# Mutating a nanobody against a bacterial DUF86 domain-containing protein

Target sequence: MEQHKDQMRLKHMLESCKEAENLASNKNREDIFKERILELALTRLVEIIGEAATKISENTKMKYSKIQWKEIIGLRNRLFHGYDSVDLDILWDIIEFDLPVLVKELQKIIPDNQA

Starting nanobody, numbered sequentially along the chain: QVQLQESGGGLVMTGGSLRLSCAVSGRTKGEGNMAWFRQAPGKEREFVSGMTWYGIVIYSADSVKDRFTISRDKTKNTVYLQMNSLKPEDTAVYYCAAFPSSSGGYEPRPPSLTYWGQGTQVTVSS

Predicted structure:
């Protein structure tokens, strides 16, 4: 019961990571400053990833300790300086440097639909 | 070009602790994955611990995972390796490594475009 809910949350998290990677494919750092729709979409996807992580049980978090759950949950706080502004360099760096590794780790936990 | 300089090595007794530092210069922030490797005499360089830029994923070799902790000081552009419960088997030259992000993500073994520091000696005596 708890494991089933965690699997759904992990799948949602992975899907959101992959969607962020797809939206950022063939883009660069300058594009996020120029394209408001891209910025808003990527910001929302990172928030969704953090929200999903808050709902993962402690047992699952302990089992998959390579993933730093507190850091993922805190991603929103890293992005927002004060209550009004998003640090677009931090947003881009998360997507470029941290999300691809997170996707690979989530894929190890969640077999694709080939199984 | 990135420049890496390790420090904090030395002689320590079995059971002791050391903290290694890696100063990173010559790059802007967001420079990608960071890791520590070590090389004991007569052995190949082996992975110790690594982290993504913001630390949302951290890897450690099984032999050190309960004793060594990698971390980053965001304000000083410095990567650390906290080494606790040291054993004689931990004796090695420790190297800091930086590797650029790739479309393939992170692997425990560094890619061929890895930048290395000069190394710092850690010696654990009985």

All structures and effects on binding were computed rather than measured.

1. Y54V in CDR2 and S102P in CDR3 together improved predicted binding. Val54 gave up the tyrosine's packing against target Arg78 and Ile90 but still met Asp93, Ile94 and Asp98, and its backbone gained a hydrogen bond to Arg78. Ser102 had lacked a steady partner, whereas the Pro102 backbone bonded to target Lys104. Neither mutation could be credited alone, and both entered the working design.

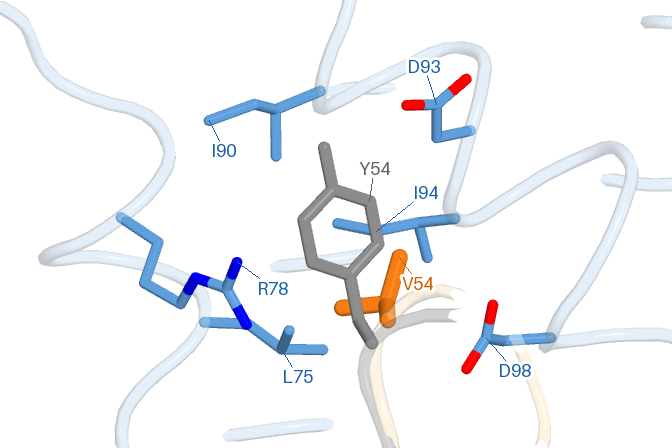
Y54V is shown with the old side chain in gray, the new one in orange, and target residues including Arg78, Ile94 and Asp98 in blue. Each close-up shows one of several predicted models, with close polar atoms joined by dashes; the discussion ignores those that don't recur across predictions.

2. The variant carrying G32I, G55R, I56L and Y106S underperformed badly in silico and was discarded. The mutations spanned all three CDRs and included Gly55 and Ile56, whose backbones had hydrogen-bonded to target Asp98. Arginine in place of glycine may have crowded that turn, but no reliable complex was obtained to show the cause.

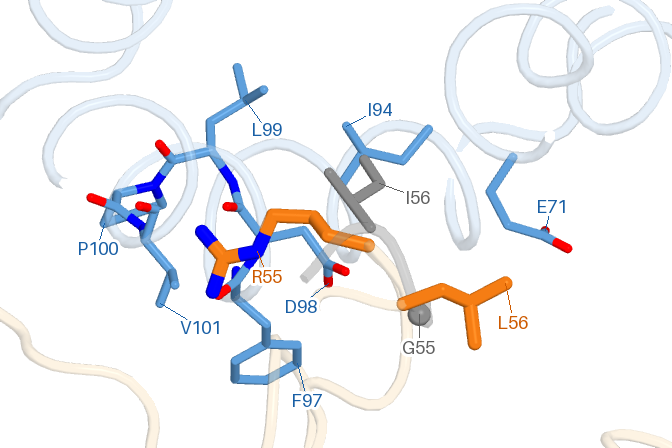
I56L and G55R are overlaid on the earlier pose near target Glu71, Phe97 and Asp98.

3. V54R sharply reduced predicted binding, so valine stayed. The arginine brought a positive charge close to target Arg78 and lost valine's backbone bond to it, along with the packing on Asp93 and Ile94. Binder Gly55 and Ile56 also lost their bonds to target Asp98, suggesting that repulsion had unsettled the loop. A new salt bridge from binder Glu107 to target Lys104 did not compensate.

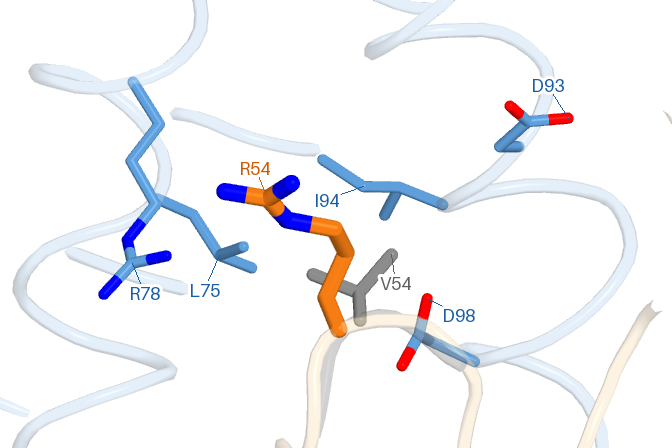
V54R is shown beside target Arg78, Asp93 and Asp98.

4. Y106E left predicted binding essentially unchanged and was not kept. In CDR3, Tyr106 had rested against target Lys108, while the glutamate only grazed Lys108 and Glu105 and formed no salt bridge. The aromatic contact therefore seemed dispensable.

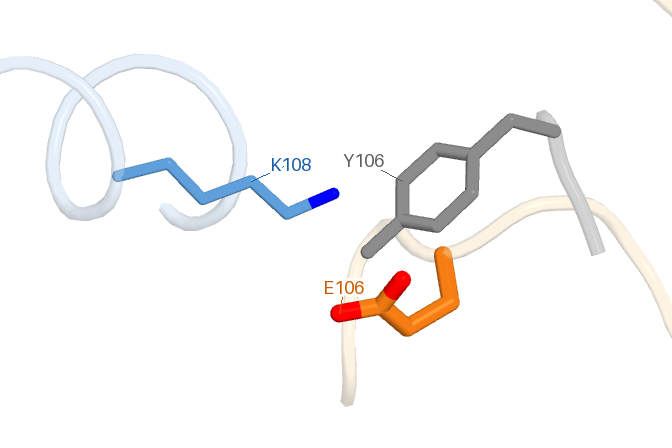
Y106E is shown near target Lys108, with the old binder overlaid on the new pose.

5. W53R was predicted to be harmless but offered no clear gain. Like tryptophan, the CDR2 arginine lay against target Asp93 and Phe97, and it added a salt bridge to Asp93. That attraction may merely have balanced the loss of the broad aromatic ring. The working design retained Trp53.

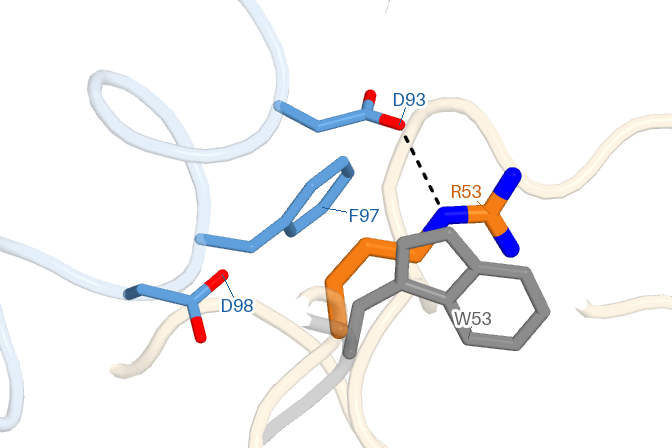
W53R is shown with target Asp93, Phe97 and Asp98.

6. Pairing T52H with V57N greatly reduced predicted binding, and both were dropped. In CDR2, Thr52 had hydrogen-bonded to target Asp98 and touched Val101, while Val57 had covered Val101, Leu102 and Glu105. The variant could not be placed with confidence. A bulky ring at 52 or a polar amide against the hydrophobic patch could each have been responsible.

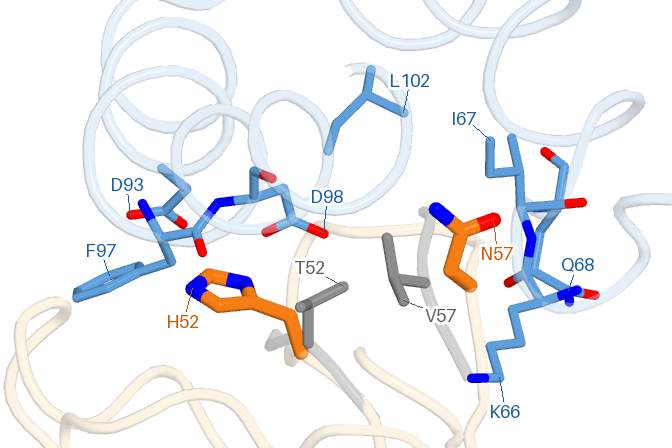
V57N and T52H are overlaid on the earlier pose near target Lys66, Asp98 and Leu102.

7. T52L alone was predicted to be very harmful and was rejected. No dependable binding mode remained. Leucine is larger than threonine and has no hydroxyl to offer target Asp98, so the position probably depended on compact size, the hydrogen bond, or both.

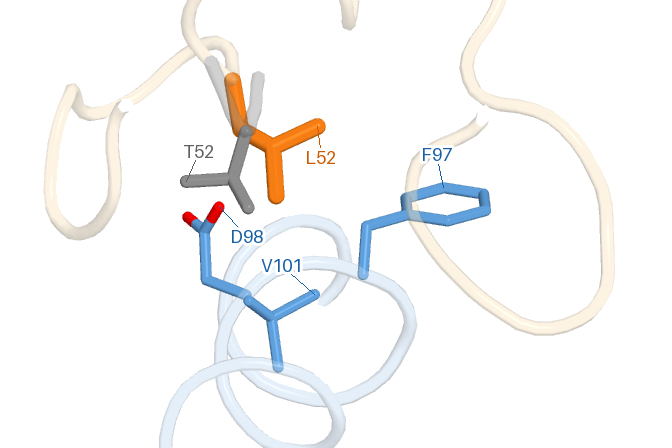
T52L is shown with target Phe97, Asp98 and Val101.

8. With V54E and I56L, the variant performed about as well in silico as the working design, which stayed as it was. Glu54 formed a salt bridge with target Arg78, but lost the backbone bond to it and sat near the like-charged Asp93. Leu56 exchanged a contact with target Leu102 for one with Glu71. The mutations could have been individually neutral or could have cancelled each other.

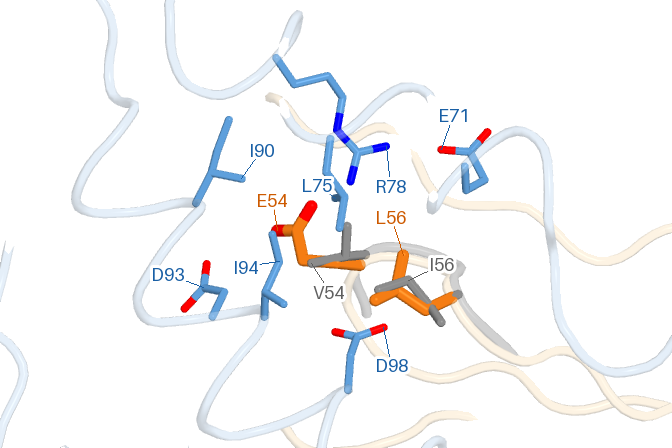
I56L and V54E are shown with target residues including Glu71, Arg78 and Asp93.

9. I56L by itself improved predicted binding and joined the working design. Leucine preserved the backbone bonds to target Gln68 and Asp98 and the packing against Ile72 and Leu75, while reaching Glu71 instead of Leu102. Branching farther from the backbone apparently suited this largely hydrophobic pocket. The result also implied that V54E had offset the benefit in the previous variant.

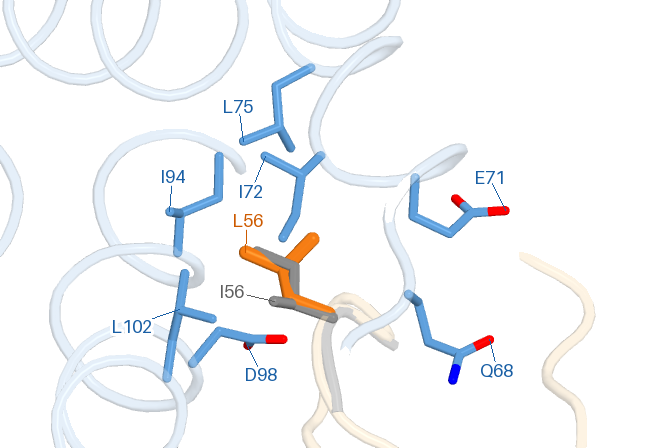
I56L is shown among target Gln68, Glu71, Ile72, Leu75 and Leu102.

10. Predicted binding fell steeply with G30N, V54W, L56Q and G105D, and none was retained. Gly30 in CDR1 and Gly105 in CDR3 had only brushed the target, whereas Val54 and Leu56 had been central. Bulk at 54 and polarity at 56 were thus plausible causes, although the variant gave no trustworthy complex in which to check them.

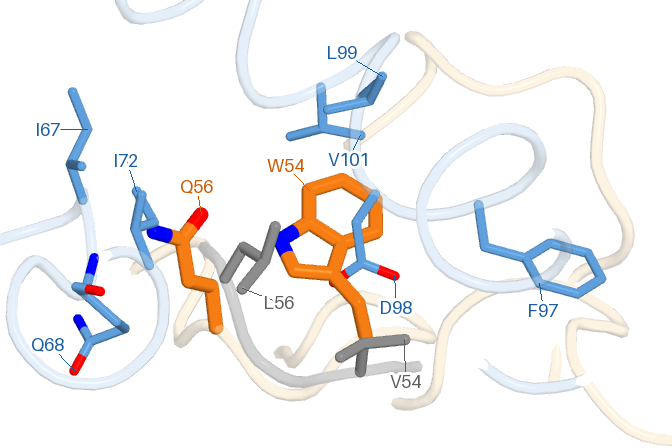
L56Q and V54W are overlaid on the earlier pose near target Gln68, Ile72 and Asp98.

11. The combination of T52I, L56M, G104S and G105V also underperformed severely in silico and was set aside. Its placement on the target was uncertain. Isoleucine removed the Thr52 hydroxyl that faced target Asp98, as leucine had, which may have been enough. However, the variant also altered pocket-filling Leu56 and CDR3 Gly104, whose backbone had bonded to target Lys104.

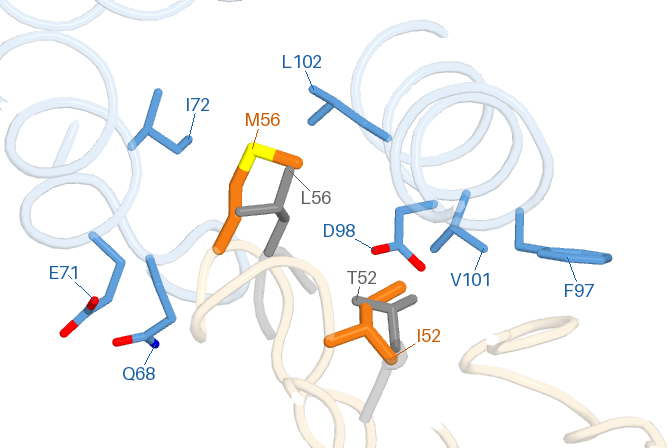
L56M and T52I are shown near target Ile72, Asp98 and Val101.

12. R27S, L56W, S101G and S103K together reduced predicted binding and were not adopted. Trp56 kept leucine's contacts and extended to target Val46, Ile49, Ile94 and Leu102. Meanwhile, the packing of binder Arg27 and Ser101 on target Phe97 disappeared, as did the Val54 backbone bond to Arg78. The large ring may have shifted CDR2, but its effect could not be separated from the CDR1 and CDR3 changes.

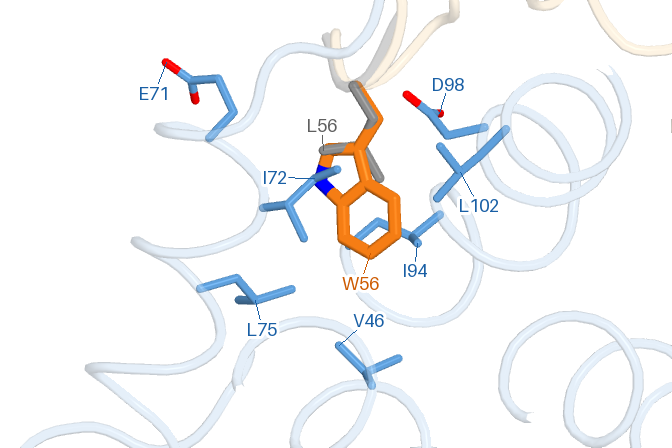
L56W is shown among target Val46, Ile72, Leu75, Ile94 and Leu102.

13. V54A made little difference to predicted binding, and Val54 remained. Alanine lost the packing on target Asp93, Ile94 and Asp98 yet kept the backbone bonds to Arg78 and Asp98. Elsewhere, binder Lys29 gained a salt bridge to target Asp89 and Trp53 reached Ile90, while Arg27 left Phe97. Position 54 seemed to contribute largely through its backbone, though the new contacts may have masked a loss.

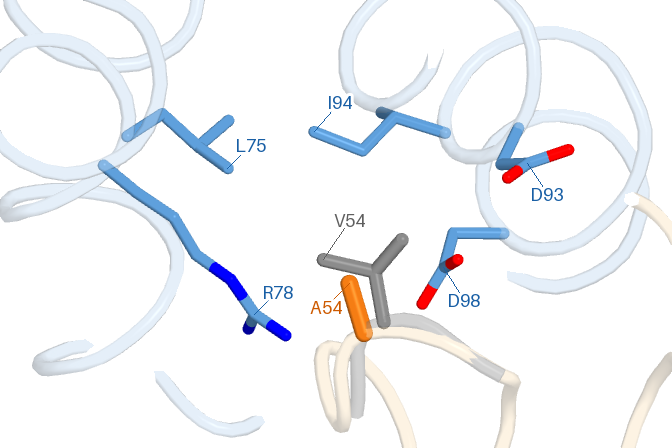
V54A is shown beside target Arg78, Ile94 and Asp98.

14. A variant bearing E31L, W53R, S103E and Y106L outperformed the working design in silico and replaced it. Arg53 again added a salt bridge to target Asp93 while staying against Phe97. Leu31 and Glu103, like their predecessors, only skimmed target Phe97 and Lys104 respectively, and position 106 had no steady partner before or after. Because W53R alone had been neutral in an earlier background, the contacts did not fully explain the gain.

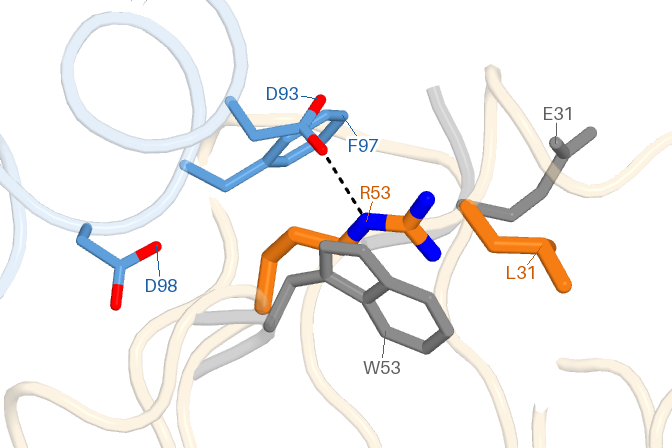
W53R and E31L are shown with target Asp93, Phe97 and Asp98.

15. P100E was predicted to be neutral and was left out. Both proline and glutamate made only glancing contact with target Phe97, consistent with a peripheral role for this CDR3 position.

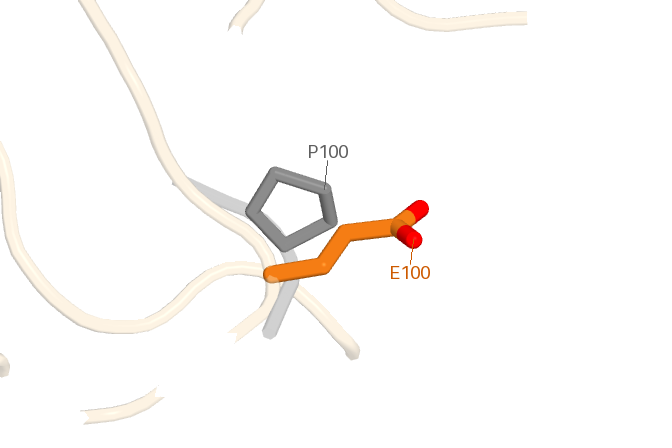
P100E is shown with no target residue close enough to be drawn.

The best design was variant 14, which carried E31L, W53R, Y54V, I56L, S102P, S103E and Y106L. It far outperformed the starting nanobody in silico, and its interface was modelled with confidence.

Final sequence: QVQLQESGGGLVMTGGSLRLSCAVSGRTKGLGNMAWFRQAPGKEREFVSGMTRVGLVIYSADSVKDRFTISRDKTKNTVYLQMNSLKPEDTAVYYCAAFPSPEGGLEPRPPSLTYWGQGTQVTVSS

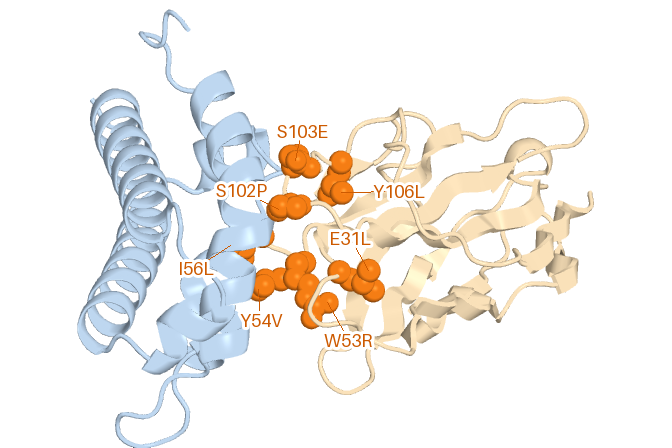
The final complex is shown with the target in pale blue, the binder in pale orange, and side chains that differ from the start as orange spheres.

The predictions favored a binder that gripped this target through CDR2, centered on target Asp98. That aspartate was held by the compact, hydroxyl-bearing Thr52 and the backbone of binder residues 54 to 56, with a small uncharged residue preferred at 54 and glycine retained at 55. Leucine at 56 suited the pocket by target Ile72 and Leu75, and hydrophobic Val57 covered Val101 and Leu102. The backbones of binder residues 56 and 58 paired with target Gln68 and Lys66, while Tyr59 hydrogen-bonded to Glu105. Position 53 accepted tryptophan or arginine across target Asp93 and Phe97. The predictions argued most directly against a larger hydrophobic residue at 52 and a positive charge at 54. Bulk at 55, tryptophan at 54 or 56, and polar residues at 56 or 57 also looked unfavorable, though they were tested only alongside other mutations.